User: A tyrosine on a beta strand marks the site on this target, a PaaI family thioesterase from Geodermatophilaceae. How does a 93-residue minibinder meet it?

Target: MAMIPRTGYRALSAIDTESLGNGQARGTVIVTEDHLNRSGIMHGGALATLADSALGRAVATALEPGQAPSTASMTMSYMASANPGDALTCMATVRKRGRQTAVVEADVVRDSDGRLIAHAVATFVIVTRRSDVIVDAEKELSPVADPA

Starting binder: SKNLSIKEIILFVMGSLGGDVLNQSGDPGVVLDVTVTFPPSDEITEEELFKILENVREQFIESMKKQGLDDLLPKFEEFYKEEVEEVKKYLSS

Here is the predicted structure of the unmutated complex.
Amino acid sequence: MAMIPRTGYRALSAIDTESLGNGQARGTVIVTEDHLNRSGIMHGGALATLADSALGRAVATALEPGQAPSTASMTMSYMASANPGDALTCMATVRKRGRQTAVVEADVVRDSDGRLIAHAVATFVIVTRRSDVIVDAEKELSPVADPA
Amino acid sequence: SKNLSIKEIILFVMGSLGGDVLNQSGDPGVVLDVTVTFPPSDEITEEELFKILENVREQFIESMKKQGLDDLLPKFEEFYKEEVEEVKKYLSS
């Protein structure tokens, strides 16, 4: 393989996230051939990206104007594979908001049978924009903007 | 054409390895846990990036051993080597 497959990038563009308010967000994706790894199941990177997008969106709903979240760490628990045609829903919830950090977690489930596919817990650092110096950090947290 | 951030590269490698192990085990009772601390910016060296990926590799190996998946370790190492080579190609192209 000459380069990292672009399947993960397409998965980012096909992931839909929405704010549910109160530190909550939902991410969804339907698994297509663009999302598959070499074994014909959902690429674990696409799965991780679905979770990261929903987690970041959830944190963004709990921020005030001039604040931006930045992912500091994530623990991903892989529990089951997803297959072509599966509809996945990732529900992300902020569990604790501190002064400069937020703890957020998410479950990724298959809609058809409720199977838990993955679980993620992340810690975000919350930065307050004082000037243009912080602008670059926003790109890494794409949770406020829809993925391409 | 290269628009993956360092975070995205780490997520893809971590996810690819986790998915491959889960698939090869064929055991619905297997749960793989991996924790990553992300660098605060994309301005890290290649050496720093691969230290993060090496930590991911070590966590998978430990988890596999705890769950009796030792027989999959040679295949896992092959997967890891392939991912590292793909990242190197991506970064240099």

Model: That tyrosine is the target's Tyr78. Binder strand residues 32, 34, 36 and 38 pair backbone to backbone with target Tyr78, Met76, Met74 and Ala72, while the binder's first helix lies alongside. All structures and binding effects here are computed predictions, not measurements. Each round modifies the reference, the best design so far.

User: Round 1 is Leu32His+Val36Tyr+Phe38Val. Besides pairing, binder Leu32 rests on target Tyr78, and Phe38 covers target Thr71 through Met74. Does this hurt or help binding?

Model: It hurts, by prediction. Binder Tyr36 gains contact with target Met74, but Val38 covers less surface and His32 loses its backbone bond to target Tyr78. The first helix also loses contacts nearby, so that end of the pairing probably loosens.

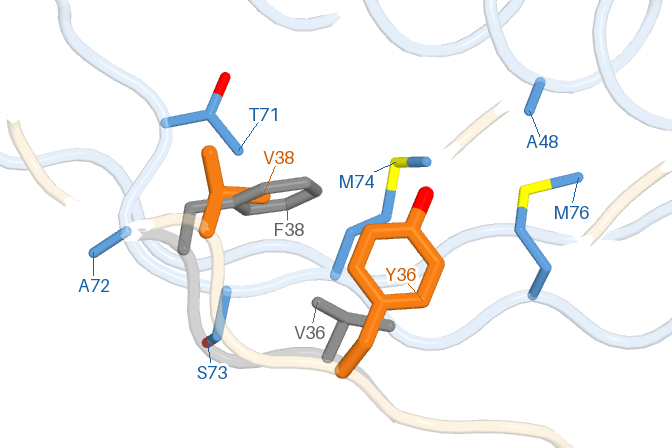
Phe38Val and Val36Tyr near target Thr71, Met74 and Met76, with old side chains gray, new ones orange and target residues blue. Here and below, any dashes link polar atoms that lie close in one sampled model; the text counts only contacts that most of the models share.

User: Round 2 is Glu8Met+Ser16Asn+Phe38Ala. In the binder's first helix, Glu8 has no lasting partner and Ser16 grazes target His43 through Gly45, while Phe38 lies across the target strand. Would the binder hold more firmly?

Model: No, less firmly, as modelled. Binder Met8 reaches target Thr49, and Asn16 hydrogen-bonds to target His43, Gly44 and Gly45. Binder Ala38 stays paired but touches only target Ala72. Losing the broad ring may outweigh those gains.

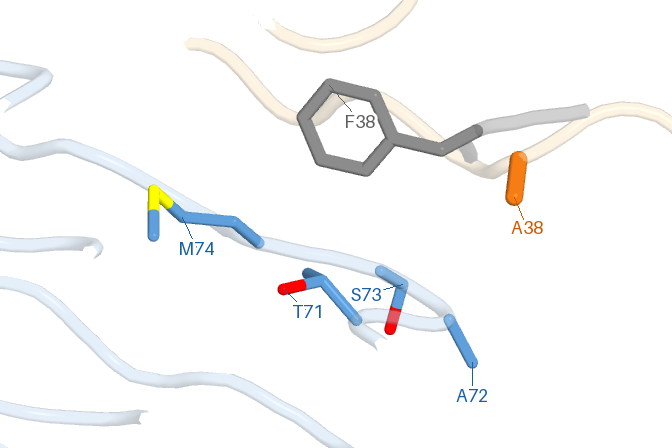
Phe38Ala beside target Thr71, Ala72, Ser73 and Met74.

User: Round 3 is Val36Leu+Glu86Asp+Tyr90Lys. Binder Val36 pairs with target Met74. In the binder's third helix, Glu86 brushes the target's N-terminus and Tyr90 has no stable contact. Does this variant outperform the reference?

Model: No, it is predicted to underperform. Binder Leu36 stays paired and Lys90 meets target Met3, but binder Gly15 loses its backbone hydrogen bond to target Tyr78. Leucine favors strands less than valine does, and its bulk might displace the helix.

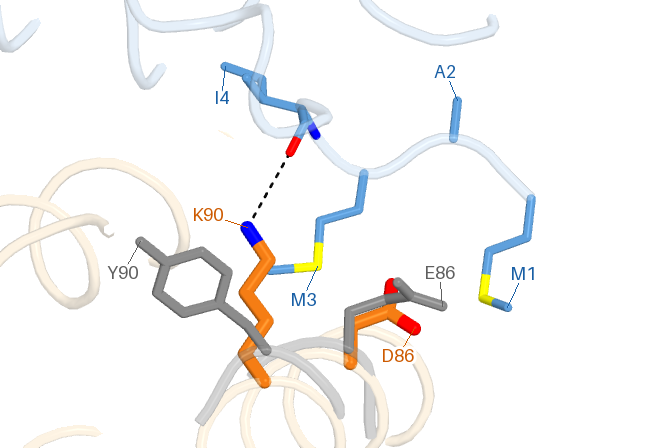
Glu86Asp and Tyr90Lys with target Met1 through Ile4.

User: Round 4 is Val34Thr+Val36Ile+Ser93Gln. The valines pair with target Met76 and Met74, and the binder's terminal Ser93 has no partner. Does this help or hurt?

Model: It hurts predicted binding. Both pairings survive, but packing is lost between binder Leu32 and target Tyr78, and between binder Phe38 and target Ser73. Added polarity or bulk may alter how the strand sits.

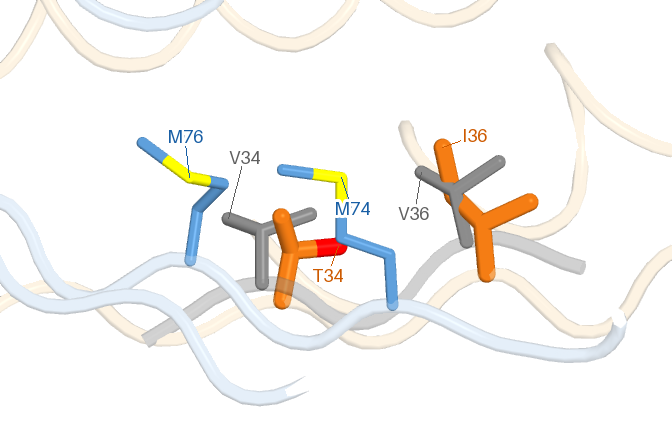
Val34Thr and Val36Ile opposite target Met74 and Met76.

User: Round 5 is Phe12Thr+Val34Tyr+Val36Ile, changing the same valines and first-helix Phe12, which sits against target Gly8, His43 and Gly45. Would the grip be firmer?

Model: No, the computed grip is weaker. Binder Thr12 hardly reaches the target. Binder Tyr34 contacts target Met76 and hydrogen-bonds to target Tyr78, but binder Met14, Gly15 and Leu32 lose contacts with those residues. The new ring plausibly crowds its neighbors, while the deleted one leaves a gap.

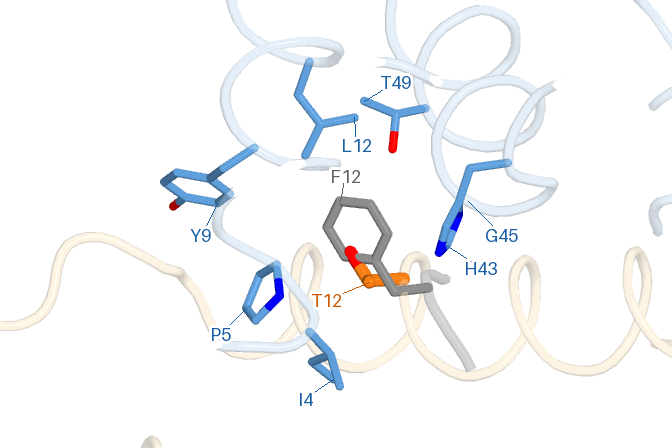
Phe12Thr among target Tyr9, Leu12, His43 and Gly45.

User: Round 6 is Phe12Ala+Gly15Tyr+Glu82Gln. Binder Phe12 lies against target Gly8, His43 and Gly45, Gly15 bonds to target Tyr78, and third-helix Glu82 skims target Arg38. Does this beat the reference?

Model: No, it falls short in the prediction. Binder Tyr15 contacts target Gly44, Leu47, Ala48, Met76 and Tyr78, but Ala12 only grazes target Gly45 and Gln82 has no partner. The binder shifts, and its Asn23 loses a hydrogen bond to target Ser39. Moving bulk along the helix may spoil its seating.

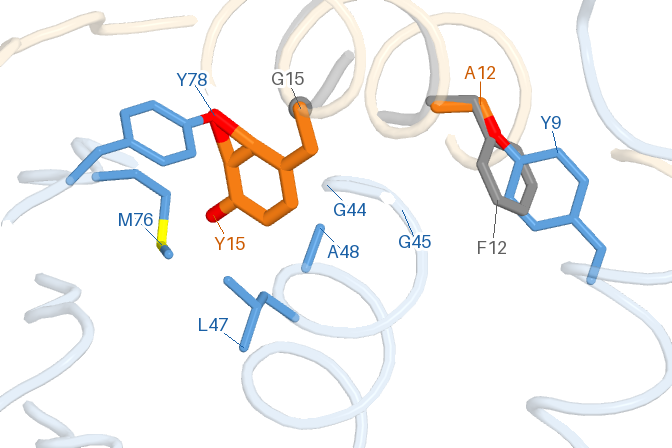
Gly15Tyr and Phe12Ala near target Gly45, Ala48, Met76 and Tyr78.

User: Round 7 is Asn23Asp+Leu32Val+Asp33Glu. First-helix Asn23 bonds to target Ser39 and touches Ile41 there. On the strand, Leu32 pairs with target Tyr78 and Asp33 bonds to target Ser77. Does this hurt or help?

Model: It helps predicted binding, and all three substitutions enter the reference. Binder Asp23 now bonds to target Ser81, Val32 keeps its hold on target Tyr78, and Glu33 retains target Ser77 while reaching Thr75 on that strand. Binder Gly15 and Val31 lose contacts. Valine's strand preference and glutamate's reach may both contribute, but neither is tested alone.

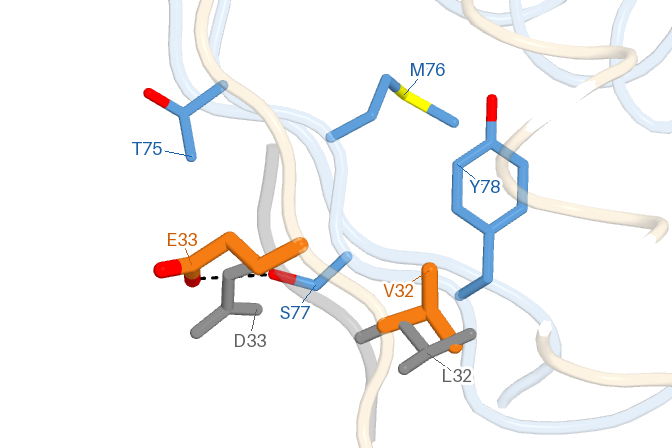
Leu32Val and Asp33Glu along target Thr75 through Tyr78.

User: Round 8 is Lys7Asn+Val34Leu+Val36Tyr. First-helix Lys7 forms a salt bridge with target Asp52, and the valines pair with target Met76 and Met74. Would the binder hold on more tightly?

Model: No, far less tightly, by prediction. Binder Asn7 loses the bridge. Binder Leu34 and Tyr36 stay paired, and the tyrosine reaches target Met74, Met76 and Tyr78, but binder Leu11 and Met14 lose their packing against those methionines. Lost charge pairing and crowding are both plausible causes.

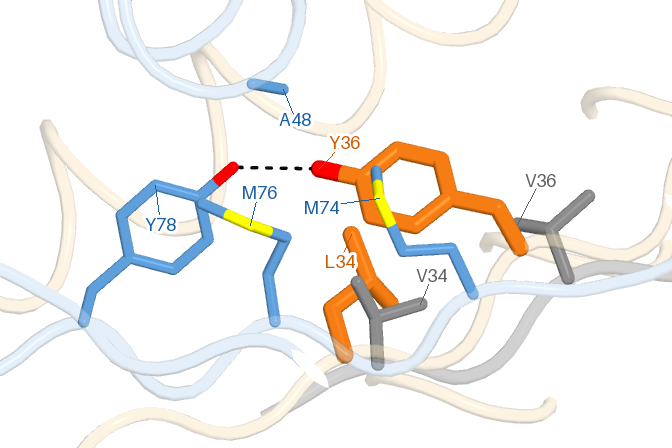
Val36Tyr and Val34Leu with target Ala48, Met74, Met76 and Tyr78.

User: Round 9 is Leu11His+Ser16Leu+Glu33Met. First-helix Leu11 nestles against target Ala48, Asp52 and Met74, Ser16 skims the target's His43 region, and Glu33 engages target Thr75 and Ser77. Does this outperform the reference?

Model: No, its modelled binding is weaker. Binder His11 keeps the same neighbors and Leu16 meets target His43, but Met33 loses the bond to target Ser77, and binder Thr35 stops packing against target Thr75. Those losses, or a polar ring in a largely nonpolar spot, could be responsible.

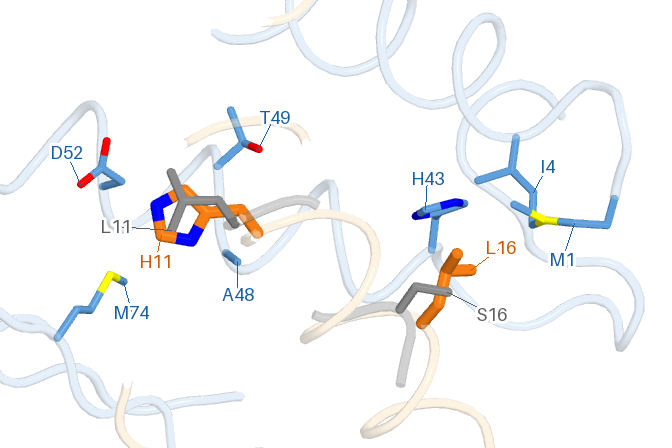
Leu11His and Ser16Leu near target His43, Ala48, Asp52 and Met74.

User: Round 10 is Asn3Ser+Gly19Gln+Ser93Gln. Binder loop residue Asn3 brushes target Tyr9, while first-helix Gly19 and terminal Ser93 have no regular partners. Does this help or hurt?

Model: It helps, as computed, and all three carry forward. Binder Gln19 lies against target Ile41 and Gly44 and hydrogen-bonds to target Ser81. Binder Met14 trades contact with target Met76 for a backbone bond to target Tyr78. Since binder Ser3 and Gln93 make no lasting contact, Gln19 is the likeliest contributor, though it is not isolated.

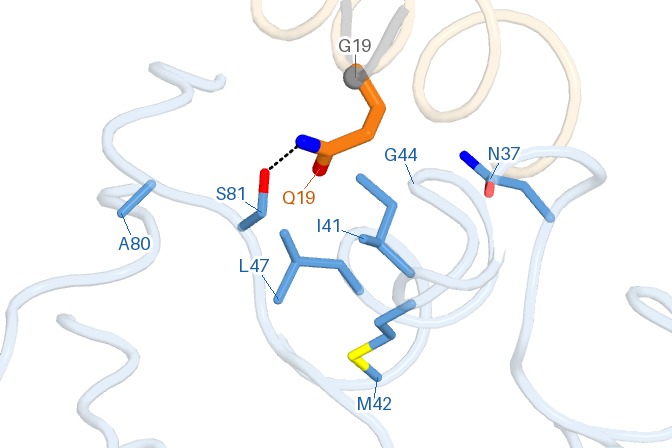
Gly19Gln among target Ile41, Gly44 and Ser81.

User: Round 11 is Lys7Glu+Glu8Asp+Gln19Glu. Binder Lys7 engages target Asp52 and Thr71, Glu8 grazes target Leu12, and Gln19 bonds to target Ser81. Would the hold be firmer?

Model: No, it is expected to be much weaker. Binder Glu7 and Asp8 have no stable contacts, and Glu19 bonds to target Asn37 and Gly44 instead of Ser81. Reversing the charge beside target Asp52 probably turns attraction into repulsion, and partly burying the new charge at binder position 19 may add a cost.

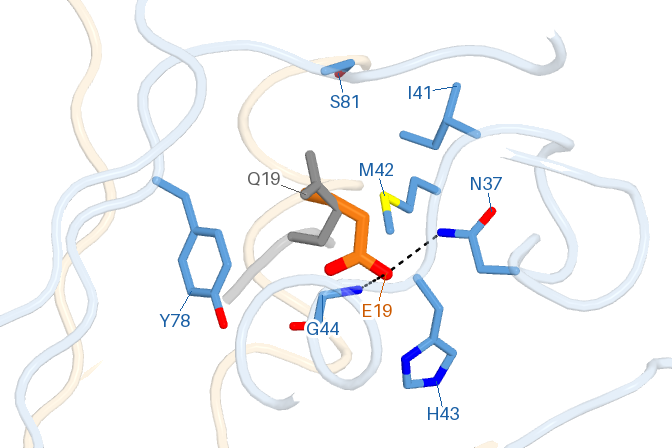
Gln19Glu with target Asn37, His43, Gly44 and Ser81.

User: Round 12 is Gly18Asn+Gln19Ala+Glu33Ser. First-helix Gly18 lightly touches target Tyr78, Gln19 contacts target Ile41, Gly44 and Ser81, and Glu33 spans target Thr75 and Ser77. Does this surpass the reference?

Model: No, it is predicted to fall far behind. Binder Asn18 leans on target Tyr78, but binder Met14 loses its bond there. Binder Ala19 keeps only glancing contacts, and Ser33 holds target Ser77 without reaching Thr75. Both shortened side chains seem to give up useful reach.

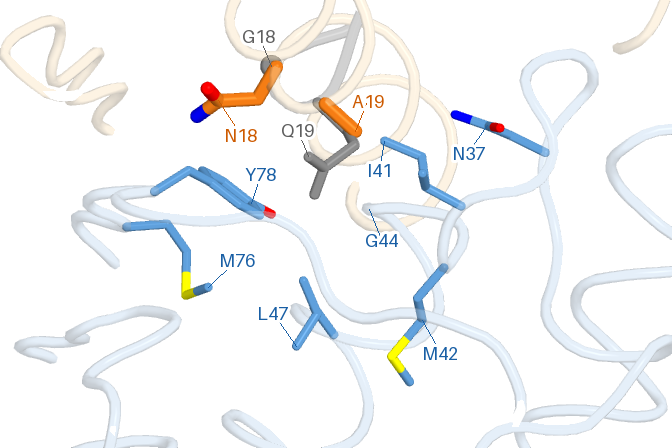
Gln19Ala and Gly18Asn near target Ile41, Gly44 and Tyr78.

User: Round 13 is Phe12Trp+Gly15Leu+Glu86Ile. Binder Phe12 now rests on target Gly8, Leu12 and Gly45, Gly15 skims target Gly44, Gly45, Ala48 and Tyr78, and Glu86 brushes target Met3 and Pro5. Does this hurt or help?

Model: It hurts predicted binding greatly. Binder Trp12 spreads to target Ile4, Thr7, His43 and Ala46, Leu15 presses on target Gly44, Ala48, Met76 and Tyr78, and Ile86 meets target Ile4 and Pro5. These added contacts do not explain the drop, although the helix face may be overfilled.

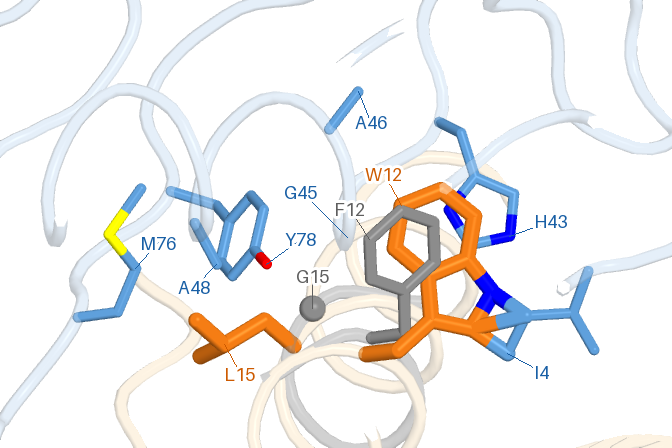
Phe12Trp and Gly15Leu among target His43, Ala48, Met76 and Tyr78.

User: Round 14 is Gln19Val+Phe38Trp+Glu83Asn. Binder Gln19 bonds to target Ser81, and Phe38 covers target Thr71 through Ser73. Third-helix Glu83, initially bridged to target Arg38, now has no partner. Would the binder hold more firmly?

Model: No, less firmly, as modelled. Binder Val19 touches target Ile41, Gly44 and Tyr78 but loses the hydrogen bond. Binder Trp38 extends to target Met74, and Asn83 stays unengaged. Extra nonpolar contact may not repay the missing polar one.

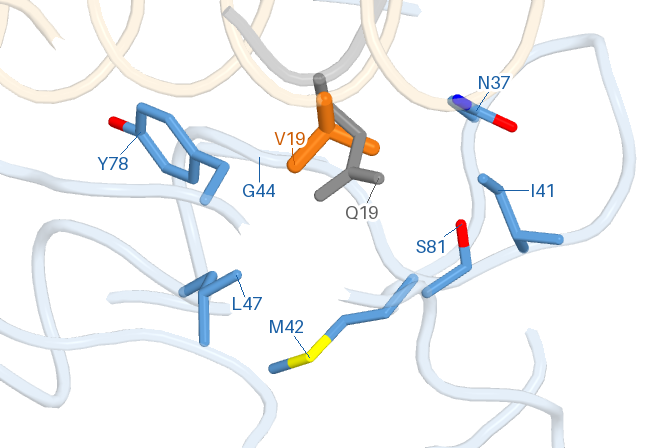
Gln19Val beside target Ile41, Gly44, Tyr78 and Ser81.

User: Round 15 is Leu11Gln+Ser16Gly+Phe79Ala. Binder Leu11 sits against target Ala48, Asp52 and Met74, Ser16 grazes target His43 through Gly45, and third-helix Phe79 brushes target Arg38. Does this outperform the reference?

Model: No, its predicted binding is far weaker. Binder Gln11 keeps only target Ala48, Gly16 still grazes, Ala79 is out of contact, and Met14 loses its bond to target Tyr78. Lost hydrophobic packing probably matters, and the glycine and missing ring might also destabilize the binder's fold.

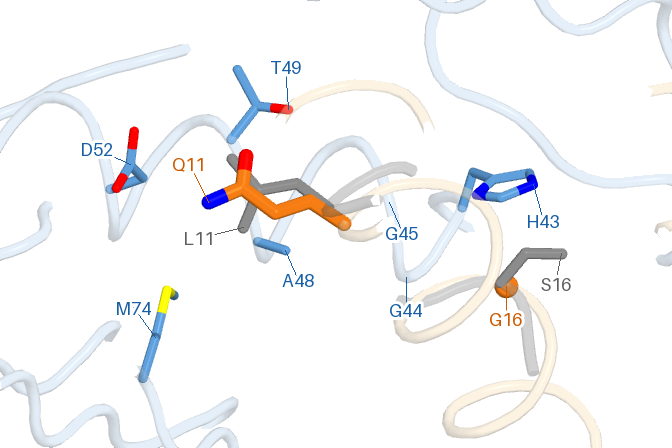
Leu11Gln and Ser16Gly near target His43, Ala48, Asp52 and Met74.

User: Which design is best overall?

Model: The round 10 design, carrying Asn3Ser+Gly19Gln+Asn23Asp+Leu32Val+Asp33Glu+Ser93Gln. It is predicted to bind far better than the start, with a confidently modelled interface.

Final binder: SKSLSIKEIILFVMGSLGQDVLDQSGDPGVVVEVTVTFPPSDEITEEELFKILENVREQFIESMKKQGLDDLLPKFEEFYKEEVEEVKKYLSQ

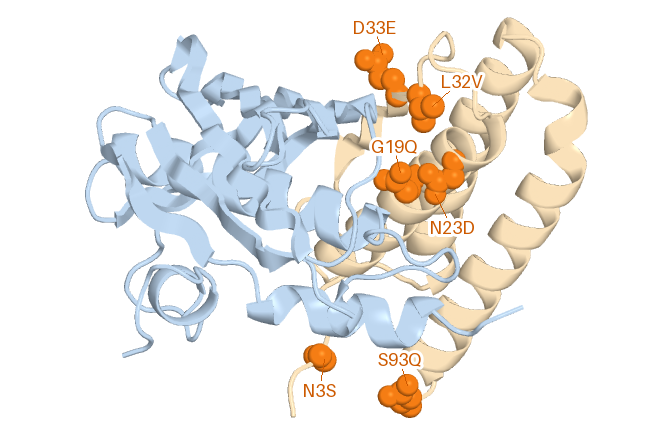
The final complex, target pale blue and binder pale orange, with side chains that differ from the start as orange spheres.

User: What does this target want from a binder?

Model: The predictions favor a strand paired along target Ala72 to Tyr78 with a helix seated beside it, though grouped substitutions make each preference an inference. On the binder strand, they favor compact valines at 32, 34 and 36, a glutamate at 33 spanning target Thr75 and Ser77, and a phenylalanine at 38.

On the binder helix, they favor positive Lys7 facing target Asp52, nonpolar Leu11 against target Ala48 and Met74, aromatic Phe12 over target Gly8 and Gly45, and long, neutral Gln19 reaching target Ser81.

They disfavor variants that add bulk at binder positions 15, 34 or 36, resize the rings at 12 or 38, make 11 polar, remove the positive charge at 7, or shorten or charge 19, even when new contacts appear.